# Antibody substitutions against 3-dehydroquinate dehydratase

The target was 3-dehydroquinate dehydratase from Bacillota.

Target sequence: MKRVLVILGPNLNMVGVREKGVYGDETAESINLQILEHAQKLGYSCEIFQSNHEGDIIDKIHACRGNYDGVVLNAGALTHYSYALHDAIACVRIPFVETHMSNIHAREEFRHKSVIADVCAGQICGFGKFSYFLALDALKNLM

Starting antibody Fv, with heavy (H:) and light (L:) chains each numbered sequentially: VH: QVQLVQSGAEVKKPGASVKVSCKASGYDFPAQLTHWVRQAPGQGLEWMGYIFPGMNLIKYNEKFKGKATMTSDTSASTAYMELSSLRSDDTAVYYCARDLEELRDLDYWGQGTTVTVSS VL: DIVMTQSPSTLSASVGDRVTITCKASQSIRYDLAWYQQKPGKAPKLLISDASYLQSGVPSRFSGSGSGTEFTLTISSLQPDDFATYFCQQYKSSPLTFGQGTKLEIK

Predicted starting complex, target first:
């Protein structure tokens, strides 16, 4: 059984609260449950980790060595400026799929650059919560 | 809980300067944009620019270049906007607002700071 | 700059009425439009993102629609709390720009 980690960066605990009260809740918690359900359908053991602190995320990435087979990473704004995150990913030598709910290439020019893209196996962005599901699918042949 | 708390109202004479503060709590301040928006009396909303502390990036609306200076103090989770060479037409309410991560709209606003410039 | 034009500038209505406010962009902004409500002496409050997604805590009587250059905000059954000024805002490109506002008044 492949062991997959989903890492969610700063402020992503605030994502998904757009519509309420109409059967089903698209909170961050609801999206997380759907990620876990999709991972189970793919036959993964899956853990979700979220922190608002860069150091916690780096420590979690370092701990991936020997404990996880692949990572889905949405680093939030750290994507655009954290070279420490870049170096952490480079050190652990397992596949990372860089993931964004929004199409970052349709936003401000500074968001077009990912400082982690070149150490990830690929980038998936612009499909809302389905970006996570597609990233889990992408890991299947990378692990 | 997300909050943006702004400094209190200011009354200034023409030619002076004023520095408005916006203290953020409940989120990772350097990882988000903080925008400044003004509203002159009886007028609509005007975007002034943003600061992104994580990249040390500042974007000004061209209309406010030379008038406004945006800075931040990451250790205090506080954004600042200084207005220089005040004139009576700088009289307005000045808001700070957060750009939600992964999104582009202004989801949380400060309470506003009224700056009055009178001779 | 992308110019956002709202109509009407002022709208008088009664409790229970269905009201519609229109916002036009000078060029396509796809779905990159927000609606805000502002009451006197208060900061704007985000109601709707991406043309149609309600923010948390916004009553379901509010709805948004449109894409490209033309957008609408609809209140299906006006309540006393809904008398305010409404602004649209594009965030497709810098500078971010707002519509001039629509004041919704009690008839």
């Amino acid at each position: 059984m492949k062991r997959v980690l989903v890492i969610l960066g700063p402020n992503l605990n605030m994502v998904g609260v757009r519509e309420k009260g109409v059967y089903g809740d698209e909170t961050a918690e609801s999206i997380n449950l759907q990620i876990l359900e999709h991972a189970q359908k793919l036959g993964y053991s899956c853990e979700i980790f979220q922190s608002n602190h860069e150091g916690d995320i780096i420590d979690k990435i370092h701990a991936c060595r020997g404990n996880y087979d692949g990572v889905v990473l949405n680093a939030g704004a750290l994507t655009h400026y954290s070279y420490a995150l870049h170096d952490a990913i480079a050190c652990v030598r397992i596949p990372f799929v860089e993931t964004h709910m929004s199409n970052i290439h349709a936003r401000e020019e500074f968001r077009h650059k990912s400082v982690i893209a070149d150490v990830c196996a690929g980038q998936i962005c612009g499909f809302g919560k389905f970006s996570y599901f597609l990233a889990l699918d992408a890991l299947k042949n990378l692990m | 809980q997300v909050q943006l708390v702004q400094s209190g109202a200011e009354v200034k004479k023409p030619g002076a300067s004023v520095k408005v503060s916006c203290k953020a709590s409940g989120y990772d301040f350097p990882a988000q944009l903080t925008h400044w928006v003004r509203q002159a009396p009886g007028q609509g909303l005007e975007w002034m620019g943003y600061i992104f502390p994580g990249m040390n990036l500042i974007k000004y609306n061209e209309k406010f270049k030379g008038k406004a200076t945006m800075t931040s103090d990451t250790s205090a989770s506080t954004a600042y906007m200084e207005l220089s060479s005040l004139r009576s037409d700088d009289t307005a309410v000045y808001y700070c607002a957060r750009d939600l991560e992964e999104l582009r709209d202004l989801d949380y606003w400060g309470q506003g700071t009224t700056v009055t410039v009178s001779s | 700059d992308i110019v956002m034009t709202q109509s009407p500038s002022t709208l008088s209505a009664s409790v229970g009425d269905r009201v519609t406010i229109t916002c036009k962009a000078s060029q396509s902004i796809r779905y990159d439009l927000a609606w805000y409500q502002q009451k006197p002496g208060k900061a704007p409050k985000l109601l709707i993102s991406d043309a149609s997604y309600l923010q948390s805590g916004v009553p379901s009587r509010f709805s948004g629609s449109g894409s490209g250059t033309e957008f609408t905000l609809t209140i299906s059954s006006l309540q006393p709390d809904d008398f305010a000024t409404y602004f649209c805002q594009q965030y497709k490109s810098s500078p971010l720009t707002f519509g001039q506002g629509t004041k919704l008044e009690i008839k």

Every structure and outcome here was computed rather than measured, so take them as plausible but untested predictions.

## H:D28→S

With H:D28→S, in CDR-H1, the modelled interface improved over the starting design. The aspartate had rested against the target's P10 and hydrogen-bonded through its backbone to N11 (target residues carry no prefix). Serine kept that bond, while H:A31 took over the P10 contact and H:Q32 gained a hydrogen bond to N11. Farther away, H:D99 lost its salt bridge with R111. A small, neutral side chain probably let CDR-H1 settle more comfortably against this target loop. The mutant became our baseline, the best design so far.

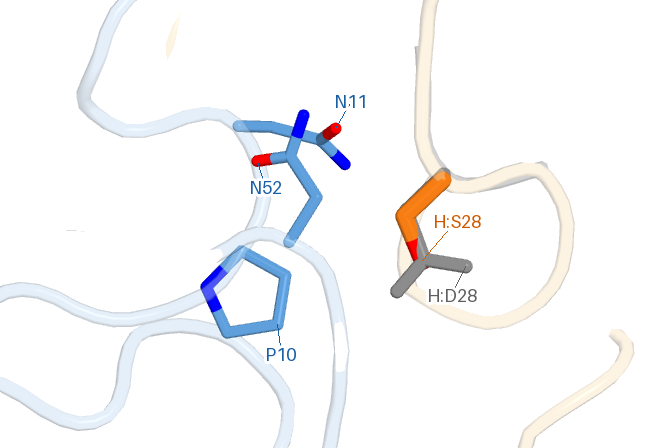
H:D28→S beside P10, N11 and N52, with the old side chain in gray, the new one in orange and target residues in blue. The close-ups each come from a single predicted structure, whose polar contacts are dashed; only those that persist from model to model count as bonds in the text.

## H:L57→V

The CDR-H2 substitution H:L57→V left predicted binding about the same. Valine lay against F110 just as leucine had, which suggested that either aliphatic side chain could serve this ring. Elsewhere, H:Y27 reached N11 and H:Y50 reached E108 and F110, but H:E102 lost a backbone hydrogen bond to R107. The baseline kept its leucine.

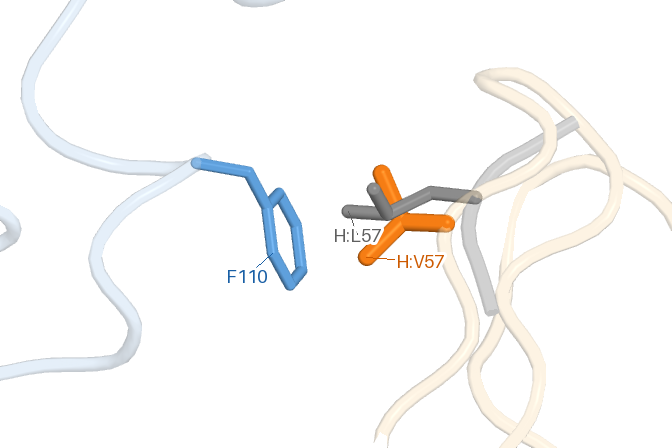
H:L57→V next to the target's F110.

## H:A31→V

Back in CDR-H1, H:A31→V scored below the baseline. Alanine had touched P10, and valine extended to L78 and Y81 as well, while H:E102 picked up V15. However, the hydrogen bond from H:Q32 to N11 gave way to simple contact. The branched side chain may have nudged the loop out of position, at a cost the added hydrophobic surface did not repay. Alanine stayed.

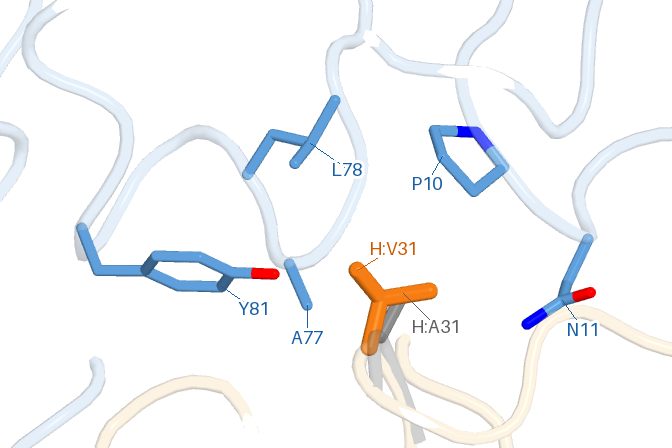
H:A31→V with the target's P10, N11, A77, L78 and Y81.

## H:M55→W

When H:M55→W went into CDR-H2, the modelled interface deteriorated sharply. Methionine had nestled among H80, Y81 and F110. The mutant could not be placed reliably, so there were no new contacts to interpret. A plausible reading was that a slim, flexible chain fitted between those rings where a rigid indole could not. The substitution was dropped.

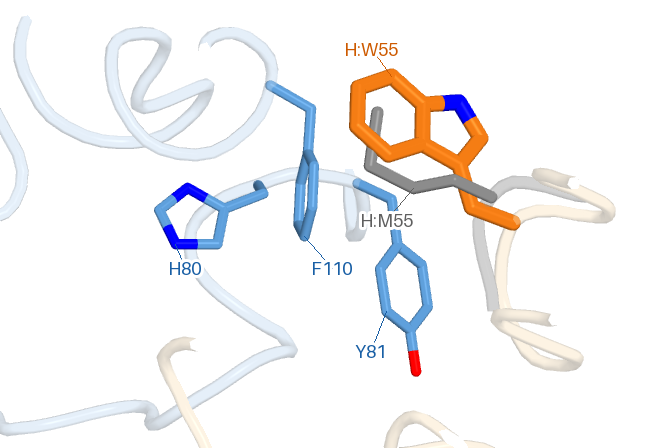
H:M55→W with the target's H80, Y81 and F110.

## H:A31→I + H:L103→I

Predicted binding was far weaker for H:A31→I + H:L103→I, which changed CDR-H1 and CDR-H3 together. In the baseline, H:A31 had met P10, and H:L103 had lain against E108, F110 and R111. Neither isoleucine had a trustworthy position in the resulting model. The earlier valine cast suspicion on branching at H:31, but either substitution, or both, could have been responsible. Neither was kept.

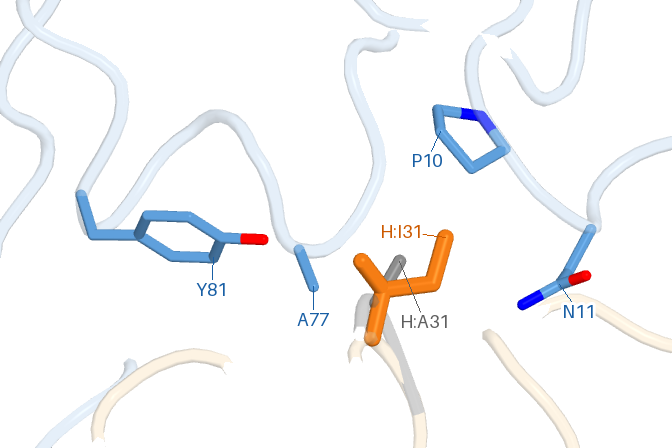
H:A31→I near the target's P10, N11, A77 and Y81.

## H:E102→W

The modelled interaction got weaker with H:E102→W in CDR-H3. Glutamate had hydrogen-bonded to the side chain and backbone of S102, and had held R107 through a salt bridge and a backbone hydrogen bond. Tryptophan instead lay along N11, L12, M14 and V15, and H:Y27 gained contact with N11. A broad, largely hydrophobic contact apparently could not replace well-aimed polar bonds, and glutamate remained.

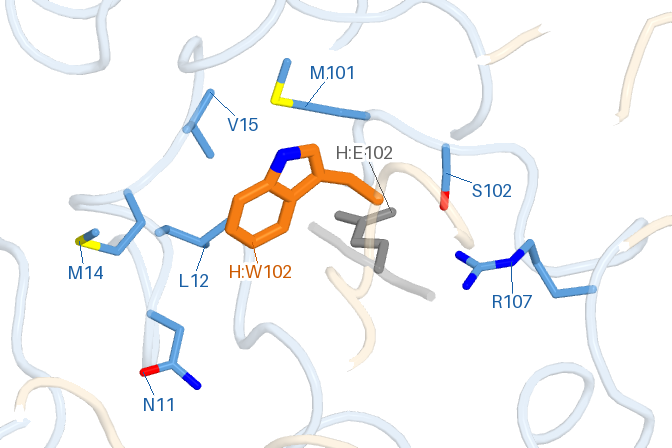
H:E102→W among the target's N11, L12, M14, V15, S102 and R107.

## L:S94→Y

On the light chain, L:S94→Y in CDR-L3 scored above the baseline. Serine had made no lasting contact with the target, whereas tyrosine leaned on E108 and hydrogen-bonded to it. Its ring presumably carried the hydroxyl across a gap too wide for serine. H:E102 also rearranged, gaining a hydrogen bond to N74 and contact with M101 while losing its backbone bond to R107. This mutant became the baseline.

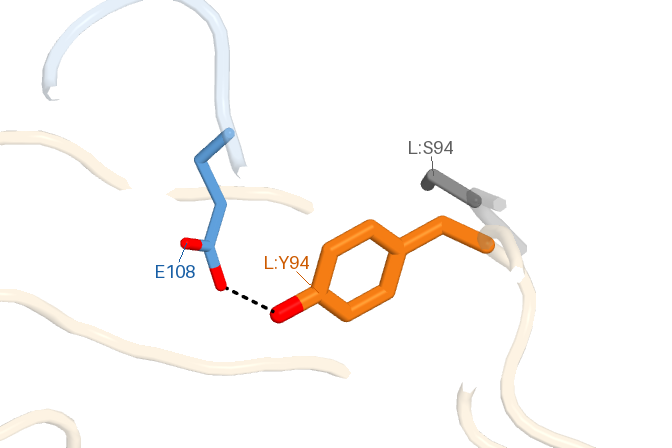
L:S94→Y beside the target's E108.

## H:D99→E

Lengthening a CDR-H3 acid with H:D99→E made no appreciable difference to predicted binding. Aspartate had sat near E108, another negative charge. Glutamate formed salt bridges with R107 and R111, yet remained close to E108. That lingering repulsion, or the cost of stripping water from the charges, may have offset the attraction. The baseline did not change.

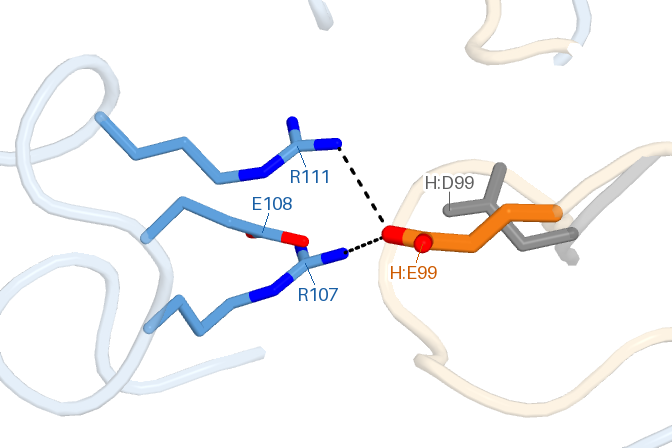
H:D99→E with the target's R107, E108 and R111.

## H:G54→F

H:G54→F, in CDR-H2, weakened the modelled interaction. Glycine had only grazed Y81, and phenylalanine pressed against it. H:L33 also reached E108, and H:R104 hydrogen-bonded to the backbone of A106. These gains did not explain the result, although fitting in a large ring might have strained the loop. Glycine was retained.

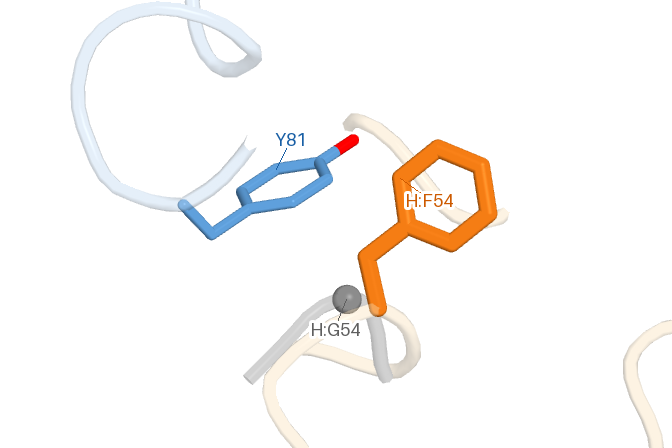
H:G54→F next to the target's Y81.

## H:G54→A

At the same position, H:G54→A scored about level with the baseline. The methyl group made fuller contact with Y81 than glycine had, L:Y53 met R18, and H:E101 lost touch with L12. Since alanine was tolerated, phenylalanine's trouble more likely came from bulk than from the loss of glycine's flexibility. Alanine was not carried forward.

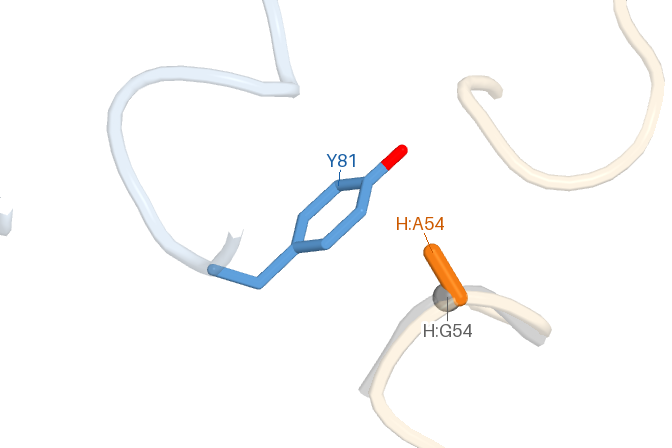
H:G54→A next to the target's Y81.

## H:S28→D

Restoring the original CDR-H1 residue with H:S28→D made predicted binding much weaker. Serine by now rested against N52, while aspartate lay against P10, and both made the backbone hydrogen bond to N11. L:S56 also gained contact with V17. These modest shifts hardly accounted for so large a drop, but the direction agreed with the first mutant, suggesting that this spot suited a small, neutral residue better than a carboxylate. Serine stayed.

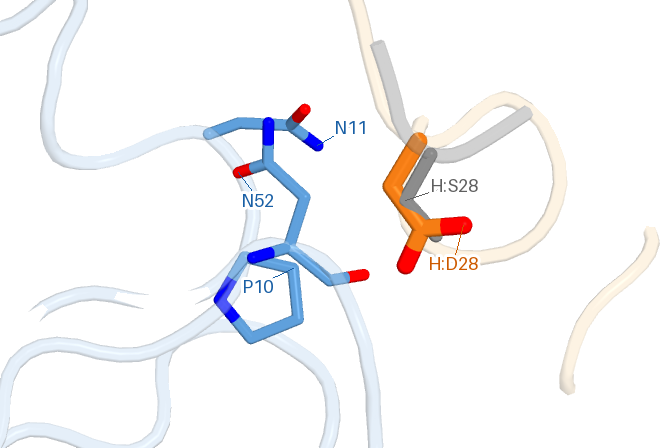
H:S28→D with the target's P10, N11 and N52.

## H:Q32→A

Trimming a CDR-H1 side chain with H:Q32→A improved the modelled interface. Glutamine had lain against N11 and hydrogen-bonded to it, whereas alanine scarcely reached it. In CDR-H3, however, H:L100 now met N11, H:E101 gained a hydrogen bond to H80 while leaving L12, and H:L103 made a backbone hydrogen bond to R107. Giving up glutamine's bond may have made room for the neighbouring loop to sit better. Alanine joined the baseline.

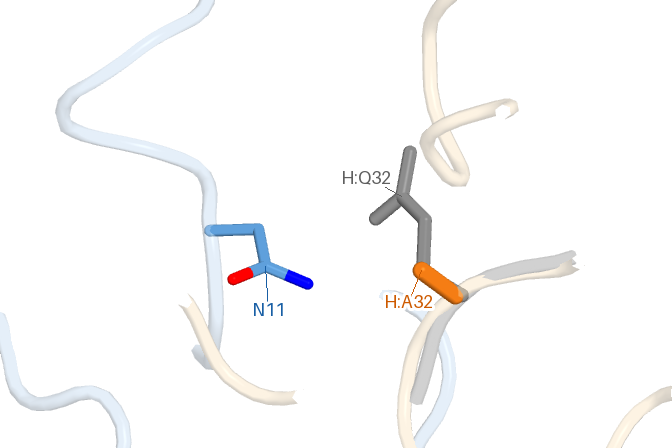
H:Q32→A beside the target's N11.

## H:D99→E + L:Y53→G

With H:D99→E + L:Y53→G, in CDR-H3 and CDR-L2, the modelled interaction got stronger. Glutamate again added salt bridges with R107 and R111 while staying near E108. The tyrosine had covered V17 and R18 and hydrogen-bonded to the V17 backbone, but glycine merely brushed R18 and E19.

Removing the ring might have eased the fit against that loop and let the salt bridges count for more. Still, H:D99→E alone had been neutral on an earlier baseline, and L:Y53→G was never tried alone, so the credit belonged to the pair. Both were carried forward.

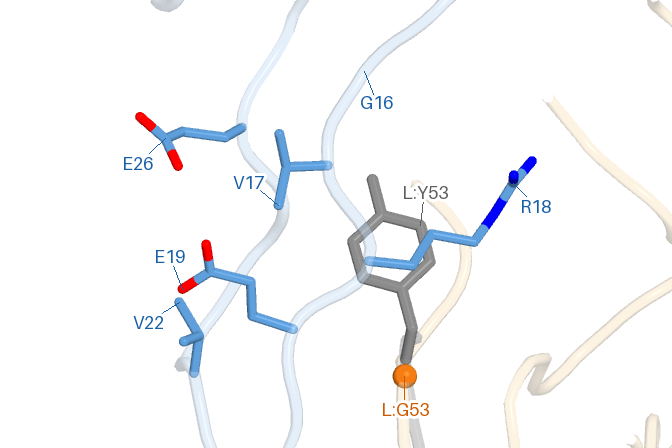
L:Y53→G near the target's G16, V17, R18 and E19.

## H:Y27→S + H:E99→Q

The mutant H:Y27→S + H:E99→Q scored below the baseline. In CDR-H1, tyrosine had lain across N11 and M14, while serine only skimmed N11 and N52. In CDR-H3, glutamine replaced the repulsion from E108 with a hydrogen bond but gave up the arginine salt bridges. H:E101 also lost its contact with A77 and its hydrogen bonds to H80 and R107, although it regained L12, and H:L33 met F110. Losing the ring, the charge or both could have caused the decline. Neither substitution was kept.

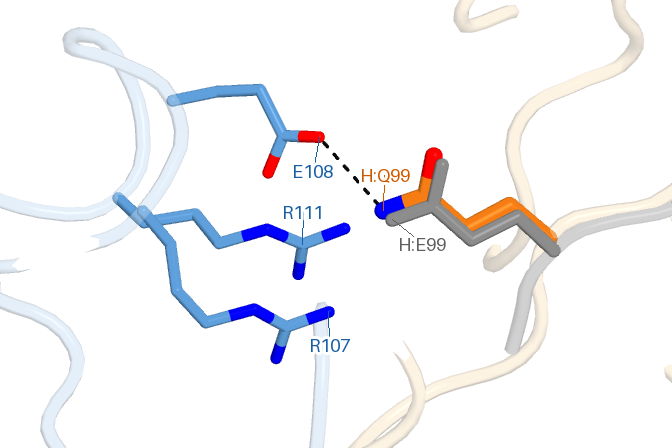
H:E99→Q with the target's R107, E108 and R111.

## H:Y27→F + L:S52→D

Predicted binding was essentially unchanged by H:Y27→F + L:S52→D. In CDR-H1, phenylalanine preserved tyrosine's contacts with N11 and M14, suggesting that they depended on the ring more than the hydroxyl. In CDR-L2, aspartate remained at the fringe of K20, as serine had, and formed no salt bridge despite its opposite charge. The baseline stood.

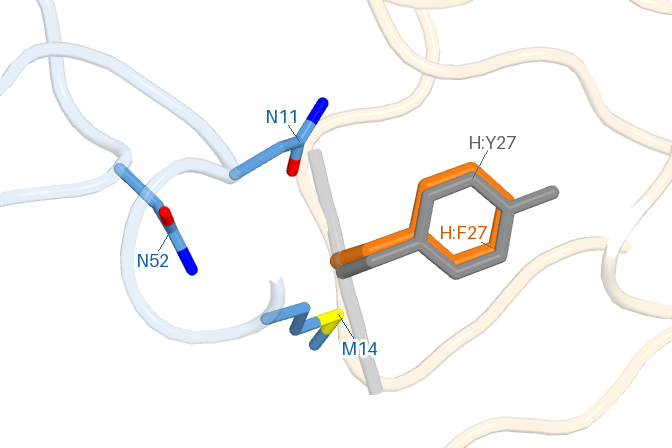
H:Y27→F beside the target's N11, M14 and N52.

## H:D28→S + H:Q32→A + H:D99→E + L:Y53→G + L:S94→Y

The best design overall combined these five substitutions. It scored far above the start, and its interface was predicted with confidence.

Final sequence: VH: QVQLVQSGAEVKKPGASVKVSCKASGYSFPAALTHWVRQAPGQGLEWMGYIFPGMNLIKYNEKFKGKATMTSDTSASTAYMELSSLRSDDTAVYYCARELEELRDLDYWGQGTTVTVSS VL: DIVMTQSPSTLSASVGDRVTITCKASQSIRYDLAWYQQKPGKAPKLLISDASGLQSGVPSRFSGSGSGTEFTLTISSLQPDDFATYFCQQYKSYPLTFGQGTKLEIK

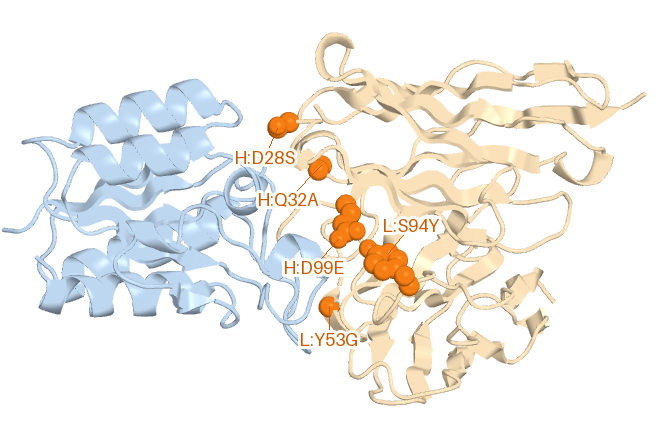
The whole final complex, with the target in pale blue, the binder in pale orange and side chains that differ from the start as orange spheres.

So what did this target want from a binder? The predictions favored an acidic CDR-H3 facing its arginines: H:E99 paired with R107 and R111, H:E101 with R111, and H:D105 with R18. H:E102 supplied hydrogen bonds to N74, S102 and the M101 backbone, while H:L103 covered V15 and R18. On the light chain, they favored tyrosine's long reach from L:94 to E108, and glycine at L:53 when it came with H:E99.

Around that polar core, the favored design offered hydrophobic side chains. H:F52 and a flexible H:M55 met Y81 and F110, with either leucine or valine serving at H:57. Along the target loop from P10 to M14, it placed an aromatic ring at H:27 and small, neutral residues at H:28, H:31 and H:32.

Aspartate at H:28, valine at H:31, phenylalanine at H:54 and tryptophan at H:55 or H:102 were all expected to hurt. So were the paired isoleucines at H:31 and H:103, and the joint loss of the H:27 ring and H:99 charge. In these predictions, added bulk helped on its own only where it bridged a gap to a polar partner.